# Designing a nanobody against a Pentatominae neuropeptide

The target is a neuropeptide from Pentatominae.

Target sequence: MFQGLSRKNMTFIERLELEFAQNYLKIHELIEKWQDTLERSRPSNLRFLDNLTTTLEYASTLLYGDLTDFKKMLDSYVAPPDGEQDVQLDALVSIWESIQPHVRVVEAAFQNIYKLL

Starting nanobody, numbered sequentially along the chain: QVQLVQSGGGLVQAGGSLRLSCAASVRTFFFYKMGWYRQAPGKQRELVADIKSGGRANYADSGKGRFTISRDNAKNTVYLQMNRLKPEDTAVYYCHAKGFSRGGGEAWGQGTQVTVSS

The predicted pose of the binder on its target:
């Protein structure tokens, strides 16, 4: 009786919305953890990470821009009439797939910073 | 360098409300912990509230329950909604930004006067 809650029952657009929310939340959590680290540490104790954190700041800013642009496209989605090809969804899926390697790189970079602390 | 431009403020009667705004001139805004501080004549500058990139806020006791900090990362702007204002809230209010990297990460706004009359 609970089959209606499985991932197989979600439309592709609903799946993209869920994946977006999960990735967006994850990135913000990583950034907030770093902000917490800055509060607990003297600035001089973190000097050895200056180049890495500056590079990560740029990468994360670009990713955030990509996520924001993707969200705008996702919010503008309109399902096509029955029987028509969903060209807009195809584009959304392609763009989302191109964003995923960047999410993984940013996540890995944060993990590496936290290992060095 | 981050430039912070404040707006809002002014004179309001006790019990009234004001909304302060602070716009940042940086593309990396969402990495910044944003905050509001205040300084009354003869007193040290004190934290009022701050807010992290994901929206998690921290409030000083003096404004807790009356003040709300929020941010709009798309507009590079942070806000302080101040309700039920008291004469004790009279001060110059400063926007503050604390960044991700150590070297480039701290800036202050120009300050705005808030005056609460009885």
């Amino acid at each position: 009786m609970f089959q209606g809650l499985s991932r197989k029952n979600m439309t592709f657009i609903e799946r993209l919305e869920l994946e977006f929310a999960q990735n967006y939340l994850k990135i913000h959590e990583l950034i907030e953890k770093w902000q917490d680290t800055l509060e607990r540490s003297r600035p001089s104790n973190l000097r050895f990470l200056d180049n890495l954190t500056t590079t990560l700041e740029y990468a994360s800013t670009l990713l955030y821009g990509d996520l924001t642009d993707f969200k705008k496209m996702l919010d503008s989605y309109v399902a096509p009439p029955d029987g028509e090809q969903d060209v807009q969804l195809d584009a959304l899926v392609s763009i989302w797939e191109s964003i995923q390697p960047h999410v993984r790189v940013v996540e890995a970079a944060f993990q590496n910073i936290y290992k060095l602390l | 360098q981050v430039q912070l431009v404040q707006s809002g403020g002014g004179l309001v009667q006790a019990g009234g409300s004001l909304r302060l705004s602070c716009a940042a001139s940086v593309r990396t805004f969402f990495f910044y912990k944003m905050g509001w501080y205040r300084q009354a004549p003869g007193k040290q500058r004190e934290l009022v509230a701050d807010i992290k990139s994901g929206g998690r806020a921290n409030y000083a006791d003096s404004g807790k329950g009356r003040f709300t900090i929020s941010r709009d990362n798309a507009k590079n702007t942070v806000y302080l909604q101040m309700n039920r204002l008291k004469p004790e809230d009279t001060a110059v209010y400063y926007c503050h930004a604390k960044g991700f990297s150590r070297g480039g990460g701290e800036a202050w706004g120009q300050g705005t006067q808030v005056t609460v009359s009885s």

All structures and binding effects here are computed estimates that only experiments could confirm.

## 1. F100V

Problem: The binder's Phe100, in CDR3, packs against target Trp34, Thr53, Leu56, Glu57 and Phe110 and makes a backbone hydrogen bond with Trp34. What happens with valine?

Solution: F100V is predicted to leave binding about the same, so the starting design remains the baseline. Val100 touches only target Trp34 and Leu38, while the binder's Asn73 gains a hydrogen bond to target His28. The ring appears dispensable.

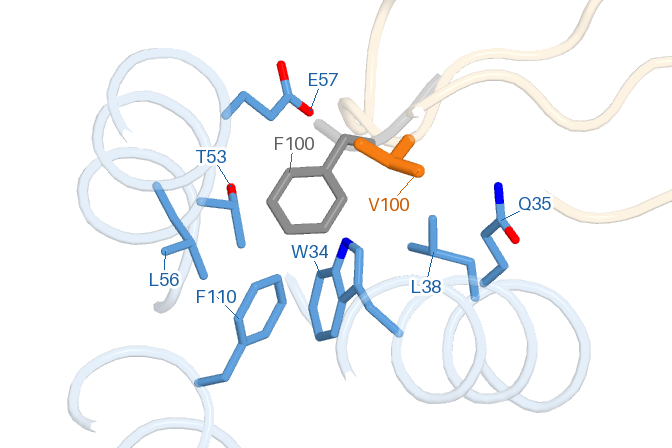
F100V beside target Trp34, Leu38, Thr53 and Glu57, with the old side chain gray, the new one orange and target residues blue. Throughout, dashed lines are the polar contacts of just the one model drawn; only those that persist from model to model count as bonds in the text.

## 2. G54P

Problem: In CDR2, the binder's Gly54 forms a backbone hydrogen bond with target Glu32. How does proline fare here?

Solution: The mutation is predicted to weaken binding and is dropped. No reliable bound structure emerges. Proline has no backbone NH and restricts the loop, either of which could disturb the bond to Glu32.

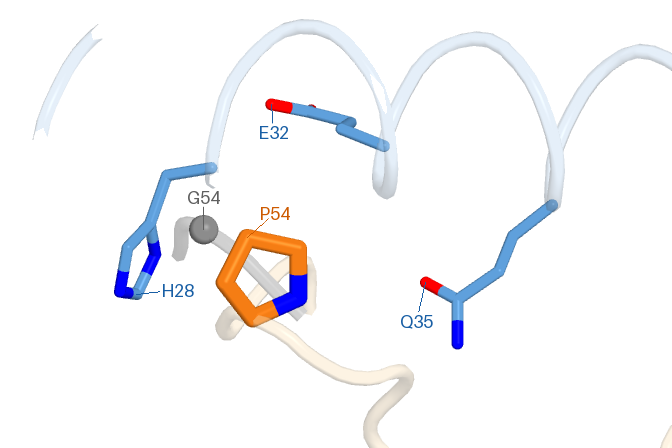
G54P with target His28, Glu32 and Gln35.

## 3. G54A

Problem: What if the same glycine, with its backbone bond to target Glu32, becomes alanine?

Solution: G54A is predicted to strengthen binding and joins the baseline. Ala54 keeps the bond and packs against target His28, Glu29 and Glu32, so its methyl group probably fills a small gap. The binder's Ser53 and Asn73 also gain hydrogen bonds to target Gln35 and His28, respectively.

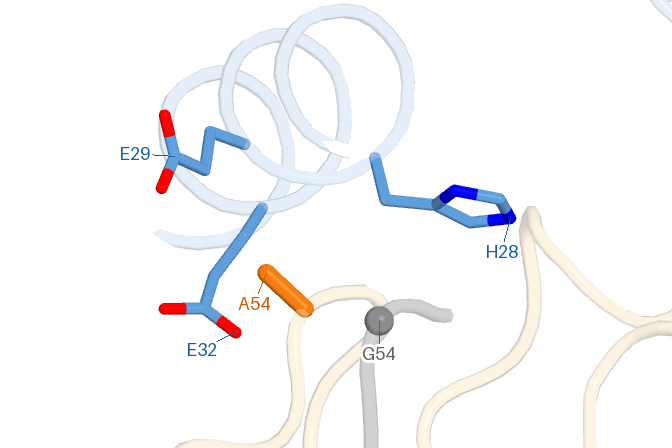
G54A with target His28, Glu29 and Glu32.

## 4. R27Y

Problem: The binder's Arg27, in CDR1, only grazes target Thr61. What does tyrosine do in its place?

Solution: Tyrosine is predicted to boost binding, and this candidate becomes the baseline. Tyr27 rests against Thr61. In this setting, a flat ring may cover the helix surface better than a flexible, charged chain.

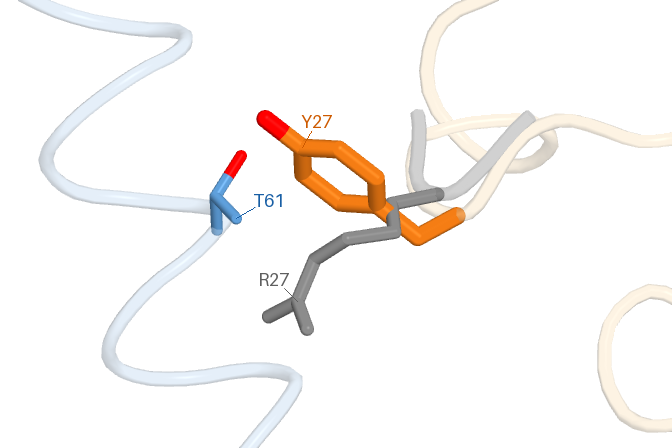
R27Y with target Thr61.

## 5. K33N

Problem: The binder's Lys33, in CDR1, forms a salt bridge with target Glu39. Can asparagine stand in?

Solution: This mutation is predicted to weaken binding sharply, so Lys33 stays. The complex cannot be modelled with confidence. Asparagine is shorter and neutral, making loss of the salt bridge the likely cause.

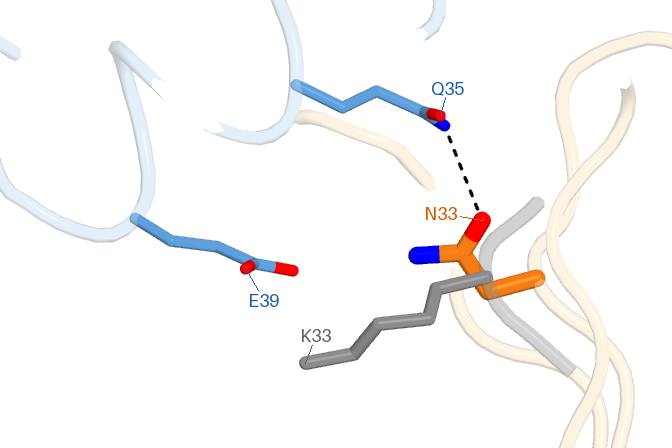
K33N with target Gln35 and Glu39.

## 6. Y32D

Problem: The binder's Tyr32, in CDR1, makes only glancing contact with target Gln35. What follows from a switch to aspartate?

Solution: Y32D is predicted to diminish binding greatly and is discarded. It yields no dependable pose, and so slight an original contact cannot explain the loss. The ring may support the loop, or the acidic target surface may repel aspartate.

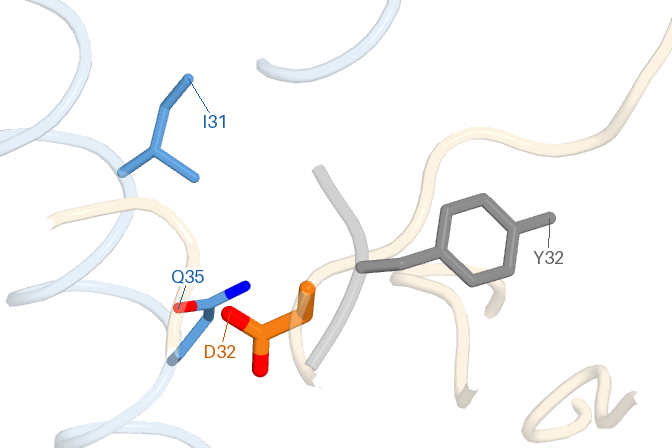
Y32D, laid onto the earlier design's pose, with target Ile31 and Gln35.

## 7. S53T

Problem: The binder's Ser53, in CDR2, touches target Ile31 and hydrogen-bonds to Gln35 through both backbone and side chain. Does threonine's extra methyl group matter?

Solution: Predicted binding hardly moves, and the baseline keeps serine. Thr53 preserves both bonds and adds packing against target His28 and Glu32. The shared hydroxyl may be why the two behave alike.

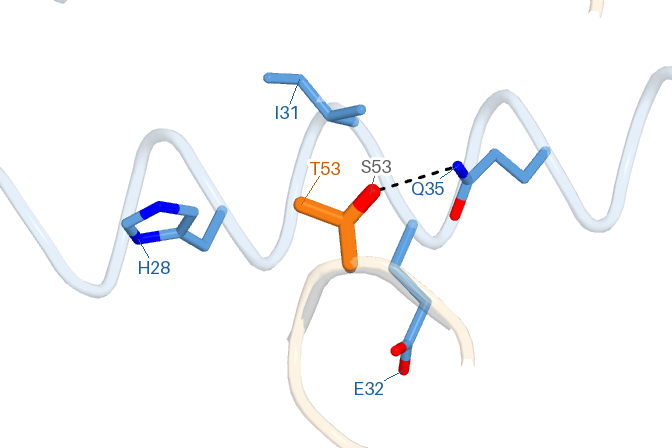
S53T with target His28, Ile31, Glu32 and Gln35.

## 8. A54R

Problem: The binder's Ala54 packs against target His28, Glu29 and Glu32, with a backbone bond to Glu32. How does arginine compare?

Solution: A54R is predicted to weaken binding severely and is rejected. Arg54 forms a salt bridge with Glu32 but loses the backbone bond. The binder's Phe30 also leaves target Ser60 and Thr61 for Tyr24 and His28, suggesting that the added bulk shifts the interface.

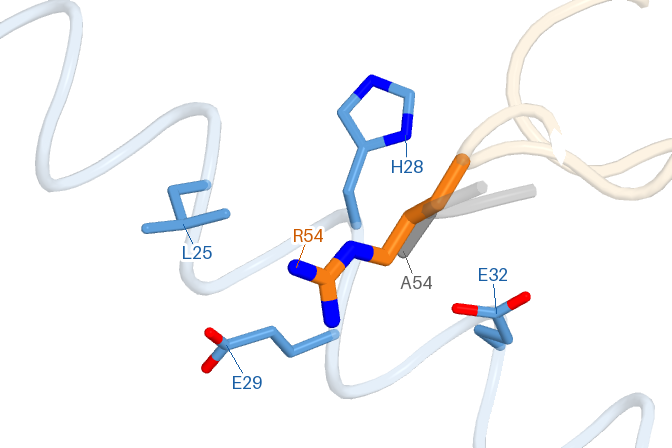
A54R with target Leu25, His28, Glu29 and Glu32.

## 9. S101A

Problem: The binder's Ser101, in CDR3, lightly brushes target Asp50, Thr53, Thr54 and Glu57. What does removing its hydroxyl do?

Solution: The candidate is predicted to bind about as well as the baseline, which stands. Ala101 remains in faint contact with Asp50, Thr53 and Glu57, so the hydroxyl probably contributes little at this stage.

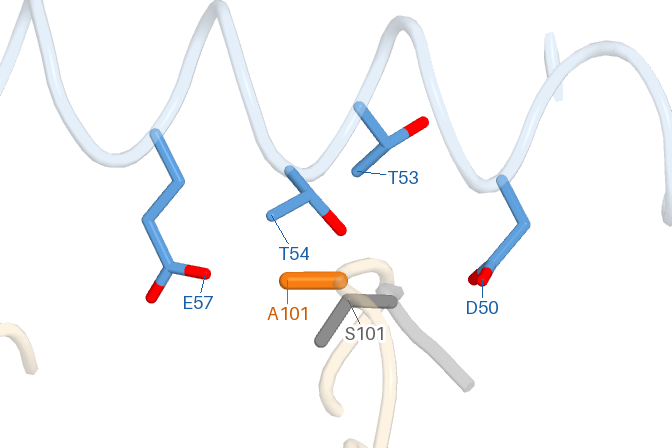
S101A with target Asp50, Thr53, Thr54 and Glu57.

## 10. F30I

Problem: The binder's Phe30, in CDR1, lies against target Ile31, Ser60, Thr61 and Tyr64. Can isoleucine play this role?

Solution: Isoleucine is predicted to diminish binding, so Phe30 is retained. Ile30 reaches Ile31 and Tyr64 but misses Ser60 and Thr61. Spanning this patch between helices seems to take a broader side chain.

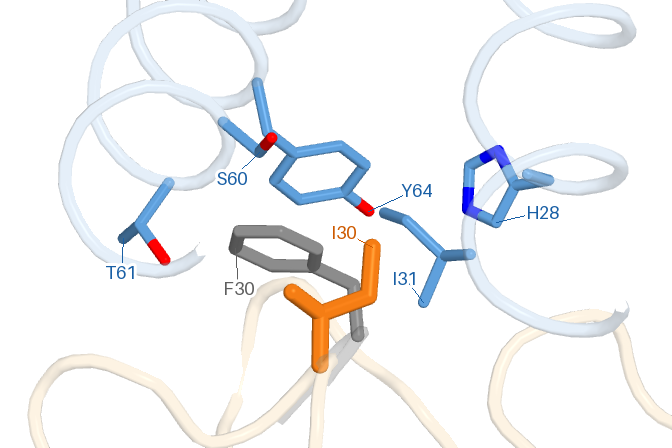
F30I with target His28, Ile31, Ser60, Thr61 and Tyr64.

## 11. A54K

Problem: The binder's Ala54 sits against target His28, Glu29 and Glu32. How does lysine fare beside these glutamates?

Solution: A54K is predicted to weaken binding drastically and is set aside. No trustworthy pose is found. As with arginine, a complementary charge apparently cannot make up for excess size.

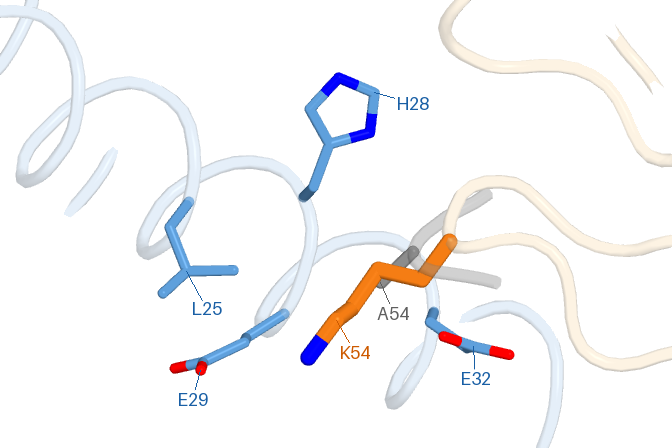
A54K with target Leu25, His28, Glu29 and Glu32.

## 12. A54D

Problem: What happens when the binder's Ala54, against the same three target residues, becomes the shorter, negatively charged aspartate?

Solution: This too is predicted to diminish binding greatly, and alanine stays. The bound structure is uncertain, but target Glu29 and Glu32 would likely repel aspartate. Poor results with both charges suggest that space here is tight.

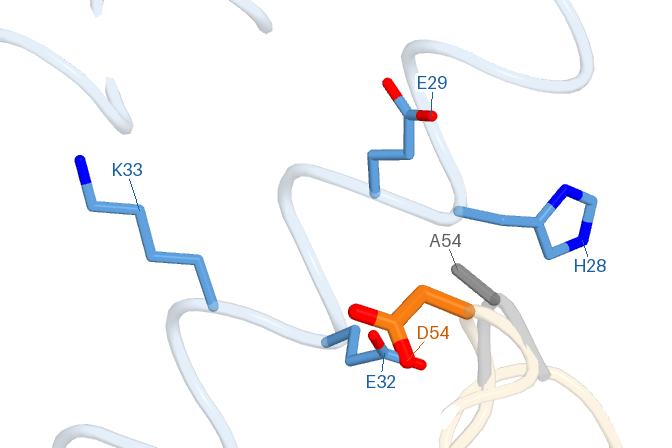
A54D, laid onto the earlier design's pose, with target His28, Glu29, Glu32 and Lys33.

## 13. F100L and R102K

Problem: The binder's Phe100 now touches target Gln35, Leu38 and Glu39. Its Arg102 meets target Asp50 through packing, a backbone bond and a salt bridge, and lies near positively charged target Arg47. What do leucine at 100 and lysine at 102 do together?

Solution: The pair is predicted to strengthen binding, and both mutations enter the baseline. Leu100 contacts target Ile31, Trp34, Gln35, Leu38, Thr53 and Glu57. Lys102 keeps the packing and backbone bond with Asp50, without the salt bridge or the close approach to Arg47. Better fit, less repulsion or both could be responsible; neither mutation is tested alone.

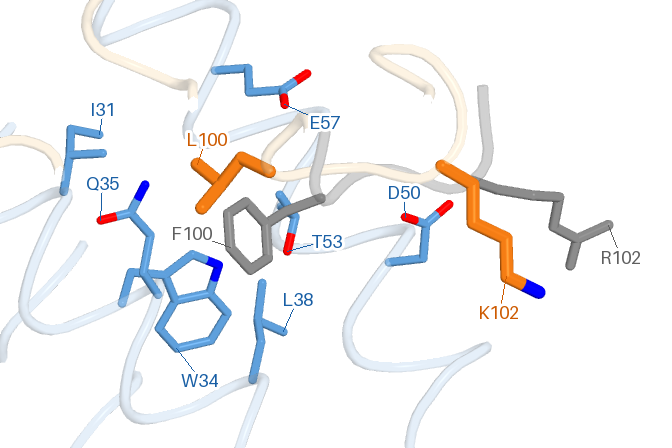
F100L and R102K with target Ile31, Trp34, Gln35, Leu38, Asp50, Thr53 and Glu57.

## 14. S53R and S101P

Problem: The binder's Ser53 touches target Ile31 and Glu32 and hydrogen-bonds to Gln35. Its Ser101 now touches target Thr53 and hydrogen-bonds to Glu57. What if they become arginine and proline, respectively?

Solution: Together they are predicted to weaken binding severely, and neither is kept. There is no credible pose to inspect. Arginine may crowd CDR2 and proline may break the bonds to Glu57, but their effects cannot be separated.

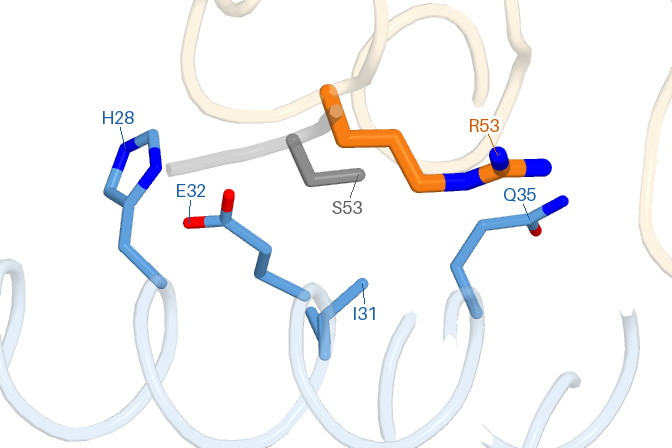
S53R with target His28, Ile31, Glu32 and Gln35.

## 15. F31L

Problem: The binder's Phe31, in CDR1, packs against target Ile31, Glu57 and Ser60 and has a backbone bond to Gln35. What is the effect of leucine?

Solution: F31L is predicted to boost binding and is carried forward. Leu31 retains only the Ile31 and Glu57 contacts, while neighboring Phe30 regains target Thr61. The contacts do not clearly explain the gain, though a smaller side chain may let the loop settle better.

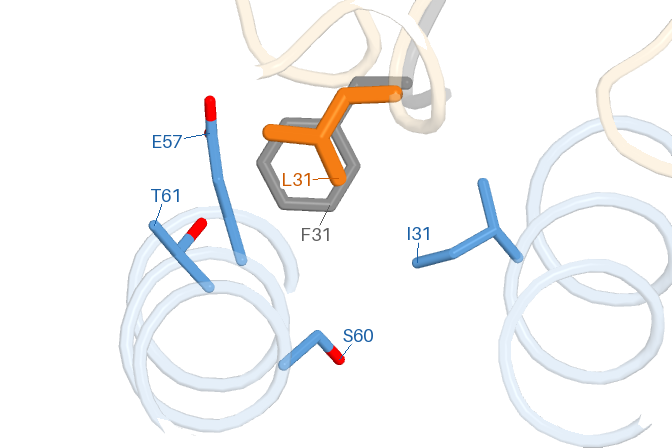
F31L with target Ile31, Glu57, Ser60 and Thr61.

## 16. F30A and K102R

Problem: The binder's Phe30 now spans target Ile27, His28, Ile31, Ser60, Thr61 and Tyr64, while its Lys102 has packing and a backbone bond with target Asp50. How do alanine at 30 and arginine at 102 fare?

Solution: This candidate is predicted to diminish binding steeply and is dropped. Ala30 reaches only Tyr64, and Arg102 keeps the Asp50 contacts but again approaches target Arg47. Lost packing would agree with the F30I result, although repulsion may also contribute.

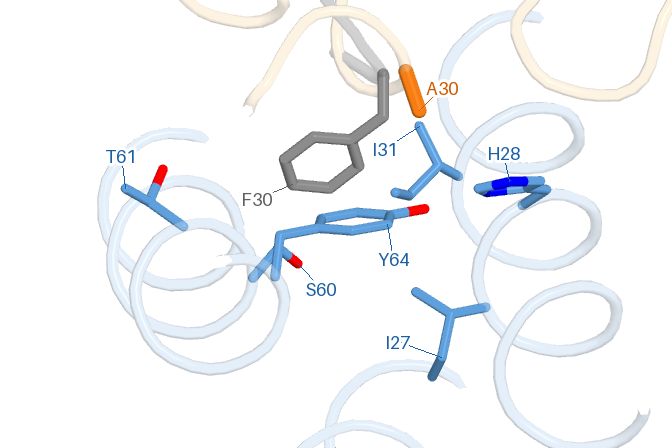
F30A with target Ile27, His28, Ile31, Ser60, Thr61 and Tyr64.

## 17. Y32D

Problem: The binder's Tyr32 still only skims target Gln35. How does aspartate behave now that CDR1 and CDR3 have changed?

Solution: Once again it is predicted to weaken binding greatly, with no reliable pose, and Tyr32 stays. The repeat suggests that a residue can matter even with little direct contact.

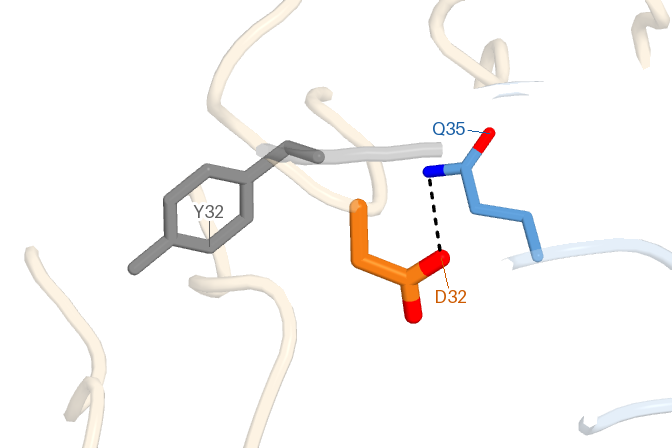
Y32D with target Gln35.

## 18. Y27R

Problem: The binder's Tyr27 now packs against target Tyr64 and Gly65 and hydrogen-bonds to Thr68. What does restoring arginine do?

Solution: The reversal is predicted to leave binding essentially unchanged, so the baseline keeps tyrosine. Arg27 loses those contacts and sits near positively charged target Lys72, while the binder's Ser101 gains a backbone bond to target Glu57. Tyrosine's earlier advantage seems to depend on the surrounding design.

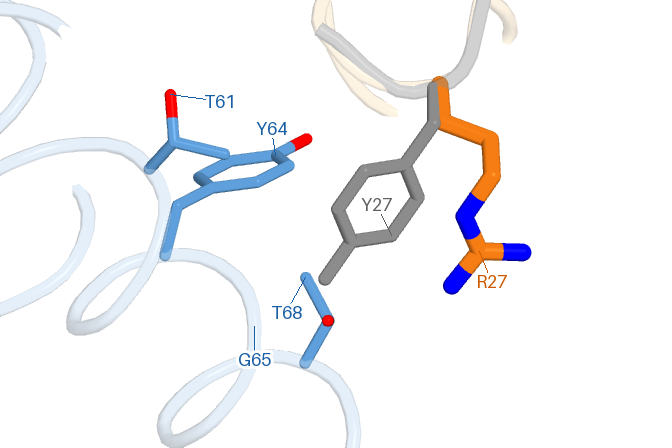
Y27R with target Thr61, Tyr64, Gly65 and Thr68.

## The resulting design

The best design overall is candidate 15, carrying R27Y, F31L, G54A, F100L and R102K. It is predicted to bind far more strongly than the starting nanobody, with a confidently modelled interface.

Final sequence: QVQLVQSGGGLVQAGGSLRLSCAASVYTFFLYKMGWYRQAPGKQRELVADIKSAGRANYADSGKGRFTISRDNAKNTVYLQMNRLKPEDTAVYYCHAKGLSKGGGEAWGQGTQVTVSS

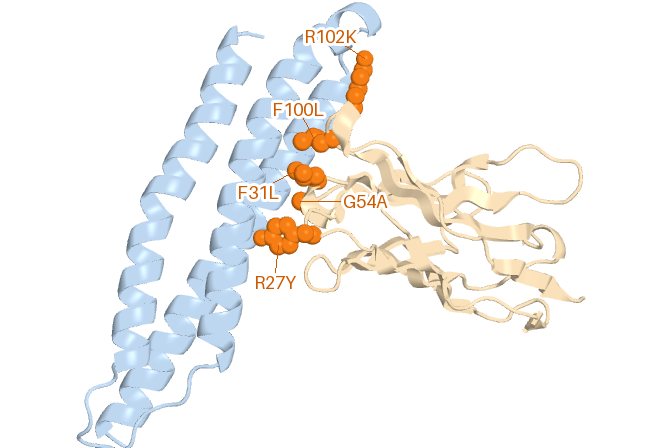
The final complex, with the target pale blue, the binder pale orange and side chains that differ from the start as orange spheres.

## What this target wants

The predictions favor hydrophobic packing across the target's helices. Binder position 30 prefers a broad phenylalanine ring over target Ile27, Ile31 and Tyr64. Leucine suits position 31 and, paired with Lys102, position 100, which meets target Ile31 and Trp34. Binder positions 27 and 101 appear more forgiving.

Facing the acidic stripe of target Glu32, Asp36 and Glu39, the models favor keeping the binder's Lys33. Its Lys52 and Arg56 also form salt bridges there, though neither is varied. Binder position 53 accepts serine or threonine, and position 54 does best with alanine, which adds packing while preserving the backbone bond to Glu32.

The predictions argue against proline or charged side chains at binder position 54, aspartate at 32, asparagine at 33 and a smaller residue at 30.